A nanobody on the helices of a Dps-family protein: questions about an interface

Picture a phenylalanine on a helix, its ring facing outward among leucines, with a glycine nearby leaving room beside it. Around this greasy patch stands a crowd of acidic side chains. What should a binder bring to such a place? The target is a DNA-binding ferritin-like protein of the Dps family, from Bacilli, and the binder is a nanobody, a single antibody domain that touches its target mainly through three loops, CDR1, CDR2 and CDR3. Both chains are numbered straight along the sequences shown, not by an antibody scheme.

The target reads: MENKRSLLDCMLGLEEKKVWKAMEARAKELPESYYEDYKALQKYLWISGTGEWEQSKLIFNGLLDLLEELAAEGRQLTDVTGPDVAAFCDELAENKDWRDKYRQKLNKSVKLEEI

The starting nanobody reads: DVQLQASGGGSVQAGGSLRLSCVASQNISGMNTAGWYRQVPGSQRERVALILGRVRAYAGSVEGRFTISRDNAKNSIYLQMNNLKPEDSAVYYCRAQYYGDYWGQGTQVTVSS

A model of the two together, with the target as the first chain:
């Protein structure tokens, strides 16, 4: 058996894995309760998000910035998001450009008529 | 690619106000995070304020005195600074994250006692 596909798959994932590890290392420098908040946010966004890596990377880096600032000031996440943290996450994950593109594509596919 | 132009710095007496502006060279309406940082010579650059979606967060030393905002129609990020203190004297840098990490050139704020 040859592993040519495994080499190509490794190349496709290497940059993403490096970025993920860097974000994880940064998160682990947070105090324990803030690290747990980060992991909960990350899990929610991963389950409920678009699955688009570039958007996820931007959101996770922004959350790390926020949690670092909150940790430095001894503030809780809910002090700035309010009690509905999921609504805050949903707003961040909303990609109007992506949704508009998918909406247009669907409408075209279903409503196409011969001329 | 994206260029950020910071302005609005200057000299002011303690207790005074200044408004910093940061204008982007292209549309940044999809921008995830914006922020303001400051640096005193010989020290590391520190975060002063950030905005992530609807959420704003501030360093404790400026809480209640500084307000970060953005106007996507003008491709601009602002920092309103009220009740300024001598310890607020620094070079202020804006930051925006949008498919990259971009910094303004800095604008000097000097607060005299």
């Amino acid at each position: 058996m040859e592993n040519k596909r495994s080499l190509l798959d490794c190349m496709l994932g290497l940059e993403e894995k490096k970025v993920w590890k860097a974000m994880e290392a940064r998160a682990k420098e947070l105090p324990e309760s803030y690290y747990e908040d980060y992991k909960a946010l990350q899990k929610y966004l991963w389950i409920s998000g678009t699955g688009e890596w570039e958007q996820s990377k931007l959101i996770f880096n922004g959350l790390l910035d926020l949690l670092e600032e909150l940790a430095a000031e001894g503030r809780q996440l809910t002090d700035v998001t309010g009690p509905d943290v999921a609504a805050f996450c949903d707003e961040l994950a909303e990609n109007k450009d992506w949704r508009d593109k998918y909406r247009q594509k669907l409408n075209k596919s279903v409503k196409l008529e011969e001329i | 690619d994206v260029q950020l132009q910071a302005s609005g710095g200057g000299s002011v007496q303690a207790g005074g106000s200044l408004r910093l502006s940061c204008v982007a060279s292209q549309n940044i309406s999809g921008m995830n995070t914006a922020g303001w940082y400051r640096q005193v010579p010989g020290s590391q650059r520190e975060r002063v304020a950030l905005i992530l979606g609807r959420v704003r967060a501030y360093a404790g030393s400026v809480e209640g005195r500084f307000t970060i905002s953005r106007d996507n129609a003008k491709n601009s990020i602002y920092l309103q600074m009220n009740n300024l203190k001598p310890e607020d004297s620094a070079v202020y840098y804006c930051r925006a994250q949008y498919y990259g990490d971009y910094w303004g050139q800095g604008t000097q704020v000097t607060v005299s006692s």

The phenylalanine is the target's Phe88. With Gly62, Leu63, Leu66 and Leu92 it receives the binder's Leu52, from CDR2. Val55, in the same loop, packs against Leu66, Val80, Thr81 and Phe88. Around them, binder arginines meet target acids: Arg47 pairs with Asp65, Glu68 and Glu69, Arg54 with Glu91, and Arg95 with Asp65. The structures and the outcomes below are all computer predictions; nobody has measured this binding. Each round compares its mutations with the parent, the best design so far.

Q: The first round joins T33I + G53Q + Y58R, one mutation in CDR1 and two in CDR2. Do they do anything to binding at all?

A: Yes, the prediction is that they weaken it greatly, and the parent stays. Ile33 now packs on Gly62, where Thr33 made only light contact. Gln53 finds no lasting partner, and Arg58 trades Tyr58's light touches on Glu69 and Glu73 for equally light ones on Arg75 and Val80. Arg54 also loses its salt bridge with Glu91. Arg58 sits near a like charge, which may hurt, but the round cannot separate the three.

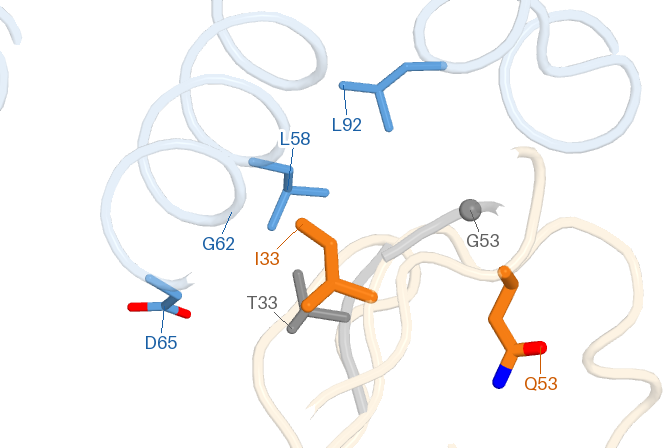
T33I and G53Q with target residues Leu58, Gly62, Asp65 and Leu92; the old side chains are gray, the new ones orange and the target's residues blue. The close-ups each come from a single predicted structure, whose polar contacts are dashed; a bond that most other predictions lack is treated as absent in the text.

Q: Next comes M31S in CDR1. What is the binding verdict?

A: Indifferent: no real change is predicted, and the parent is kept. Met31 has no lasting contact with the target, and Ser31 only brushes Asn95. A small polar side chain replaces a larger greasy one, but with so little contact on either side, there is probably not much to gain or lose.

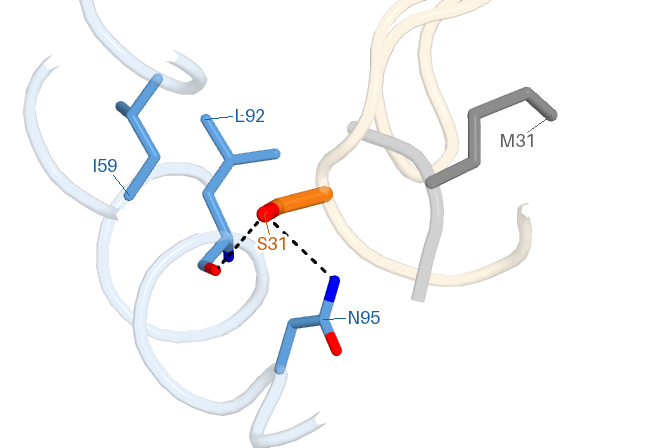
M31S with target residues Ile59, Leu92 and Asn95, the old binder laid onto the new pose.

Q: Now take L52Y + R54K + A57H, all in CDR2. Which label fits: beneficial, detrimental or neutral?

A: Detrimental, by prediction, so the parent stands. Tyr52 keeps Leu52's packing and adds a hydrogen bond to the backbone of Ile59. His57 gains a hydrogen bond to Glu73. Lys54, however, keeps only the packing on Phe88, losing Arg54's salt bridge with Glu91 and its hydrogen bond to the backbone of Thr81. Those losses may outweigh the gains, though the three mutations cannot be told apart here.

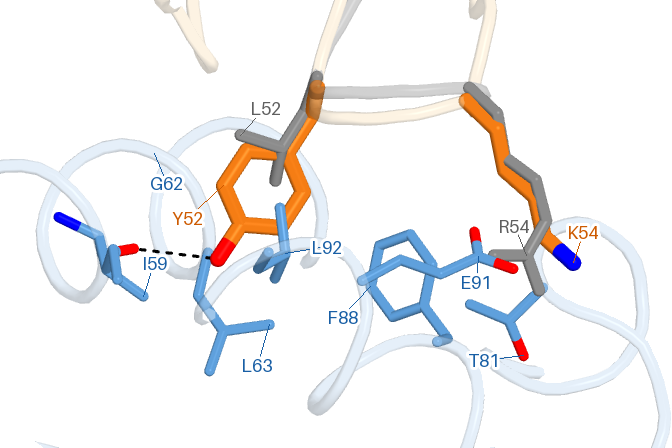
L52Y and R54K with target residues Ile59, Gly62, Leu63, Thr81, Phe88, Glu91 and Leu92.

Q: Does A59S, at the end of CDR2, reduce the binder's affinity for the target?

A: No, the predicted affinity stays about as it is, and the mutation is not carried forward. Ala59 meets Glu69 through a hydrogen bond from its own backbone, and Ser59 makes the same bond. Serine is only slightly larger than alanine, so the swap probably leaves this contact undisturbed.

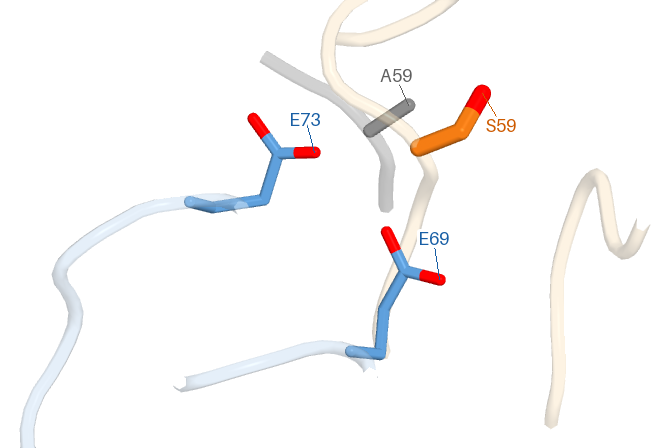
A59S with target residues Glu69 and Glu73.

Q: Would N32D + L52I + Y99K, one mutation in each CDR, compromise the hold of the binder on the target?

A: Yes, the hold is predicted to be weaker, and the parent remains. Lys99 does gain something, a salt bridge with the target's Asp97, where Tyr99 only grazed Leu58. Asp32 packs on Leu92 after Asn32's light contact with Leu58 and Ile59. Ile52 gives up Leu52's packing on Leu63. One possible reason is that the new acid at 32 faces a strongly acidic target, but the round does not isolate it.

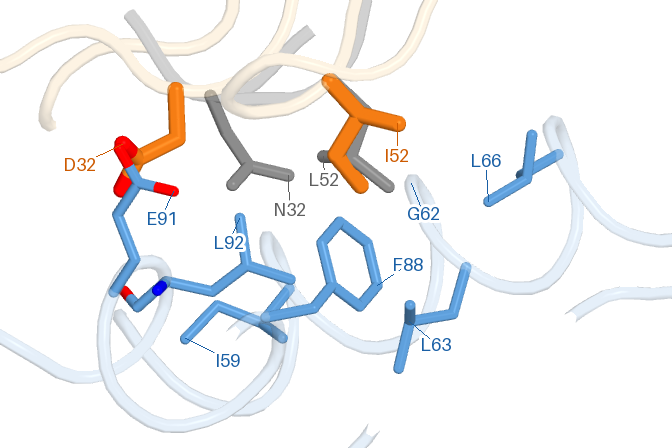
L52I and N32D with target residues Ile59, Gly62, Leu63, Leu66, Phe88, Glu91 and Leu92.

Q: V55F enlarges a greasy side chain in CDR2. Does it do anything to binding at all?

A: Yes, it is predicted to weaken it severely, and the parent is unchanged. Val55 packs on Leu66, Val80, Thr81 and Phe88. With Phe55 the model no longer settles on a dependable placement of the binder, so no new contacts can be read. Both residues are hydrophobic, so size is the likelier problem: phenylalanine may be too large for this spot.

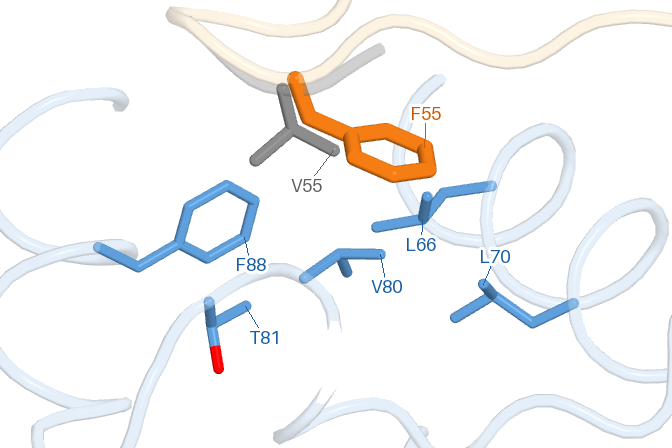
V55F with target residues Leu66, Leu70, Val80, Thr81 and Phe88.

Q: What is the verdict on N32D + L52I + R54L, which brings back two earlier mutations with a new partner?

A: Unfavorable: much weaker binding is predicted, and the parent holds its place. Asp32 hydrogen-bonds to Gln55 and packs on Leu92, and Ile52 here keeps all of Leu52's packing. Leu54, by contrast, has no lasting contact, while Arg54 had a salt bridge with Glu91, a hydrogen bond to the backbone of Thr81 and packing on Phe88. Losing the positive charge beside Glu91 may be part of the cost, though the mutations came together.

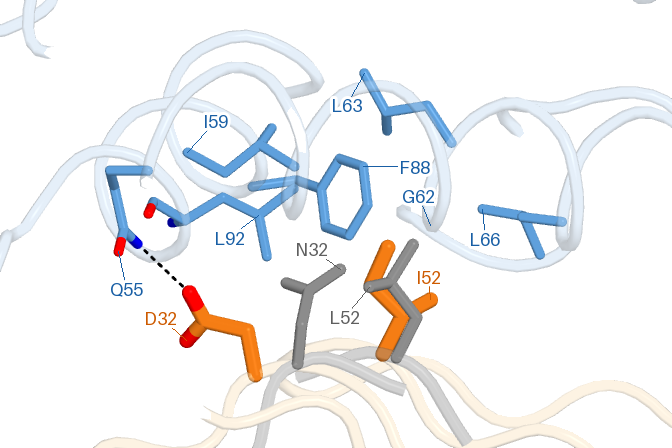
L52I and N32D with target residues Gln55, Ile59, Gly62, Leu63, Leu66, Phe88 and Leu92.

Q: Choose a label for N32G + T33P + R54S, two mutations in CDR1 and one in CDR2.

A: Neutral, by prediction, so the parent goes on as before. Gly32 loses Asn32's faint contacts, while Pro33 packs on Leu58 and Gly62. Ser54 cannot make a salt bridge, yet it hydrogen-bonds to Glu91 through both its backbone and its side chain. A small polar residue may partly stand in for the arginine, or a gain elsewhere may hide a cost; the combination leaves both open.

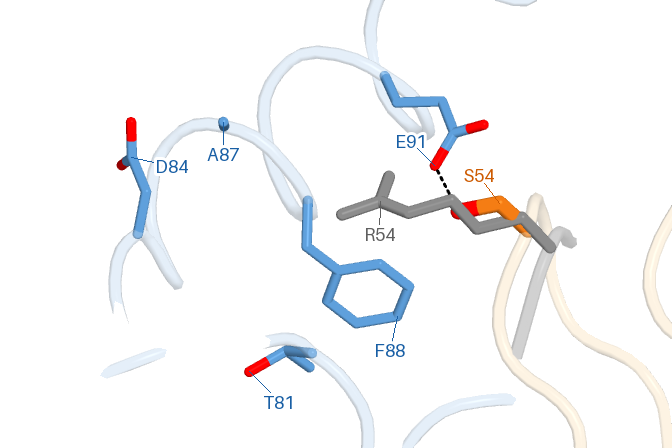
R54S with target residues Thr81, Asp84, Ala87, Phe88 and Glu91.

Q: Does N32W, a big aromatic in CDR1, reduce the affinity?

A: No, the predicted affinity is about the same, and the parent keeps Asn32. Yet the contacts grow: Trp32 packs on Gln55, Leu58, Ile59, Leu92 and Asn95, where Asn32 barely reached Leu58 and Ile59, and Tyr99 comes to pack on Glu54 and Leu58. The contacts do not explain why so much added packing brings no predicted gain.

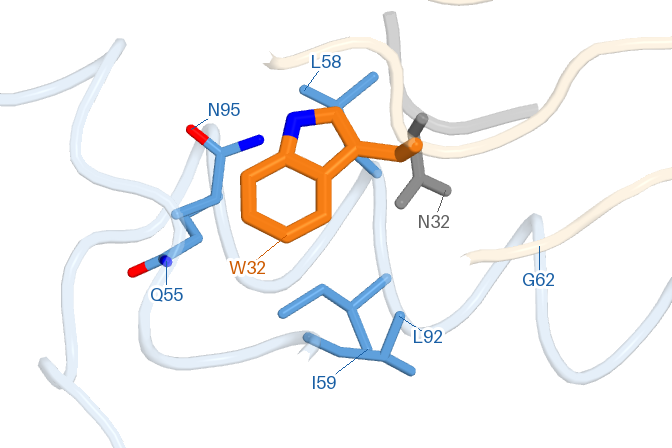
N32W with target residues Gln55, Leu58, Ile59, Gly62, Leu92 and Asn95.

Q: Would L50I + L52S + A59W, all in CDR2, compromise the hold?

A: Yes, very much so by prediction, and the parent survives. Leu50 packs on Asp65 and Leu66, Leu52 fills the patch around Phe88, and Ala59 bonds to Glu69 through its backbone. The mutant has no reliable modelled placement, so its contacts are unknown. Small, polar Ser52 would suit a greasy patch poorly, and that may contribute, but no single mutation can be blamed.

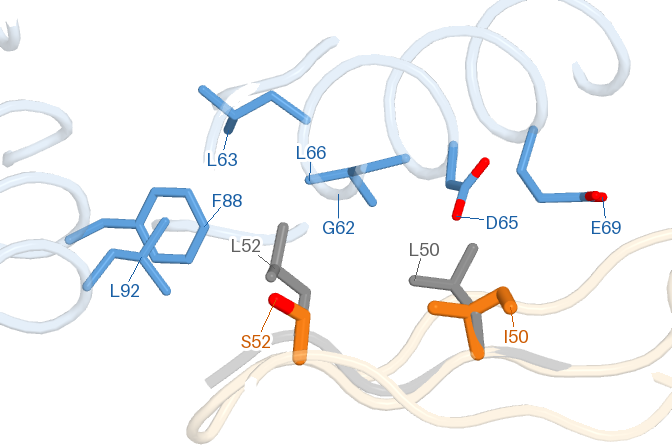
L52S and L50I laid onto the earlier design's pose, with target residues Gly62, Leu63, Asp65, Leu66, Glu69, Phe88 and Leu92.

Q: Does L50Y + V55F + A57I, three larger side chains in CDR2, do anything to binding?

A: Yes, it is predicted to weaken it severely; the parent does not change. Again the model finds no trustworthy pose. In the parent, Leu50 packs on Asp65 and Leu66, Val55 on the patch by Phe88, and Ala57 on Glu69. Phe55 did badly alone, so its bulk is a plausible part of the trouble, while the shares of Tyr50 and Ile57 stay unknown.

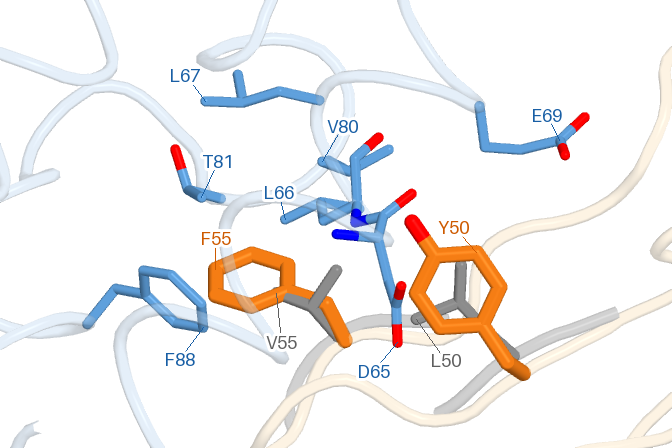
V55F and L50Y laid onto the earlier design's pose, with target residues Asp65, Leu66, Leu67, Glu69, Val80, Thr81 and Phe88.

Q: What is the verdict on Y58I, in CDR2?

A: Indifferent: the prediction shows no real change, and Tyr58 stays in the parent. Tyr58 and Ile58 both touch Glu69 and Glu73 only lightly. The binder's Glu63 now lies close to Glu73, a like charge, without a visible penalty. At such a marginal contact, losing the aromatic ring probably matters little.

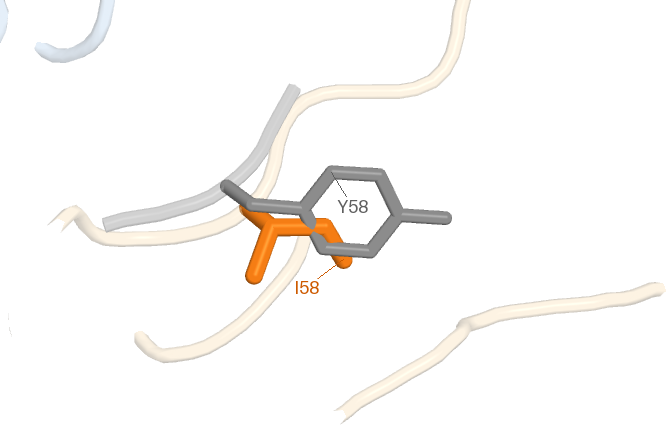
Y58I, with no target residue close enough to be drawn.

Q: I28L + M31S + Q97D puts two mutations in CDR1 and one in CDR3. Beneficial, detrimental or neutral?

A: Beneficial: better binding is predicted, and all three mutations enter the new parent. Leu28, like Ile28, has no lasting contact. Ser31 packs on Ile59 and Leu92, and Asp97 of the binder packs on Leu58, where Gln97 barely met Asn61 and Asp65. Tyr99 also packs on Glu54 and Leu58, while Arg47 loses its salt bridge with Asp65. M31S alone was neutral, so the gain probably needs its companions, but which one is not shown.

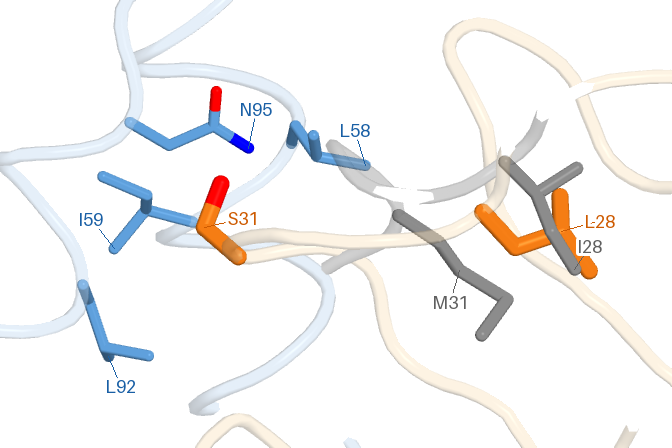
M31S and I28L with target residues Leu58, Ile59, Leu92 and Asn95, the old binder laid onto the new pose.

Q: Against this new parent, does L52S + Y58K + Y99S reduce affinity?

A: Yes, sharply, by prediction, and the parent is kept. In the parent, Leu52 still packs around Phe88, Tyr58 still touches Glu69 and Glu73 lightly, and Tyr99 packs on Glu54 and Leu58. The mutant gives no dependable pose, so what replaces these contacts is unknown. Putting polar serine in place of leucine at the greasy patch may be costly, but the other two mutations could share the blame.

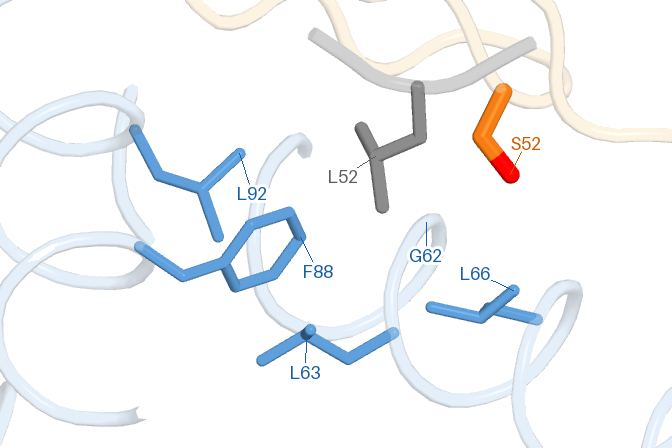
L52S with target residues Gly62, Leu63, Leu66, Phe88 and Leu92.

Q: L52Y now comes alone. Would it compromise the hold?

A: Yes, weaker binding is predicted, and Leu52 stays in the parent. Tyr52 keeps all the packing and adds a hydrogen bond to the backbone of Ile59. Arg47 even regains a salt bridge with Asp65, though it loses a hydrogen bond to that residue's backbone, and Ser31 no longer packs on Leu92. The contact changes do not settle the matter; perhaps tyrosine's extra size and polarity suit this patch less well than leucine.

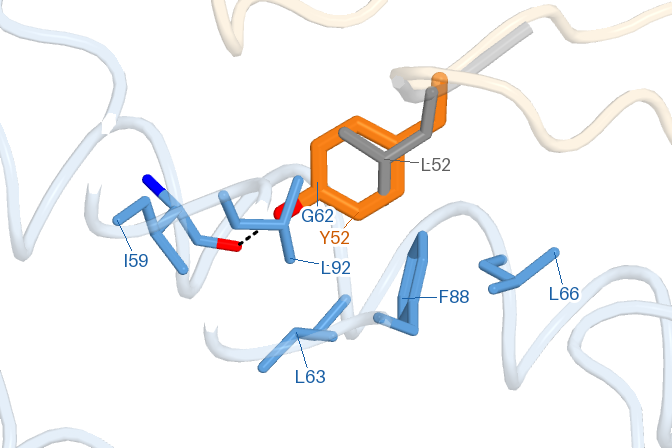
L52Y with target residues Ile59, Gly62, Leu63, Leu66, Phe88 and Leu92.

Q: And N32G, in CDR1: does it do anything to binding at all?

A: Yes, it is predicted to strengthen it, and Gly32 joins the parent. Both Asn32 and Gly32 only skim Leu58, so the change shows in the neighbors. Ser31 exchanges its packing on Leu92 for a hydrogen bond to that residue's backbone, and Thr33 gains a hydrogen bond to Asp65. Removing the side chain at 32 may let these neighbors settle better.

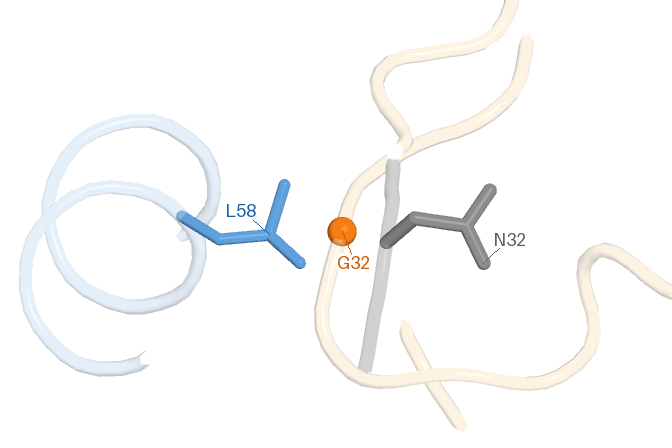
N32G with target residue Leu58.

That parent is the overall best design, predicted to bind better than the start. It carries I28L + M31S + N32G + Q97D.

The final nanobody reads: DVQLQASGGGSVQAGGSLRLSCVASQNLSGSGTAGWYRQVPGSQRERVALILGRVRAYAGSVEGRFTISRDNAKNSIYLQMNNLKPEDSAVYYCRADYYGDYWGQGTQVTVSS

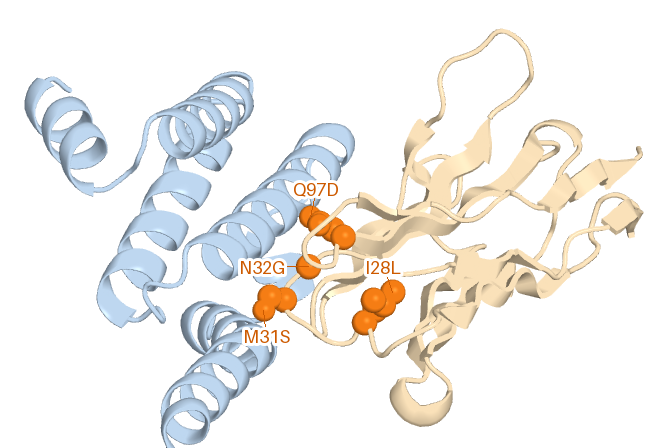
The whole final complex, target pale blue and binder pale orange, with the side chains that differ from the start as orange spheres.

So what does this target want from a binder? The predictions favor a leucine at 52, set among Gly62, Leu63, Leu66, Phe88 and Leu92. Tyrosine there does worse alone, and isoleucine and serine appear only in losing combinations. They also favor a compact hydrophobic residue at 55: valine fits, and phenylalanine fares badly even alone.

Around that core, the acids call for positive charge. In the final model Arg47 pairs with Asp65, Glu68 and Glu69, Arg95 with Asp65, and Arg54 with Glu91. Arg47 and Arg95 were never mutated, so their value is inferred from contacts alone. At 54, the lysine and leucine combinations lose while the serine one holds level, so arginine looks sensible rather than proven essential. Nor does positive charge help everywhere: arginine and lysine at 58 appear only in losing combinations, while isoleucine there is neutral.

In CDR1, the predictions favor small residues at 31 and 32, with Thr33 free to bond to Asp65. Tryptophan at 32 adds contact without predicted benefit, and aspartate there appears only in losing company. In CDR3, Asp97 and Tyr99 both pack on Leu58, but Asp97's own share of the predicted gain remains untested. At 59, serine is tolerated, and the backbone bond to Glu69 is the thing to preserve. Above all, the predictions advise against bulk at 55 and any casual replacement of Leu52, and they show that a longer list of contacts does not guarantee a better predicted outcome.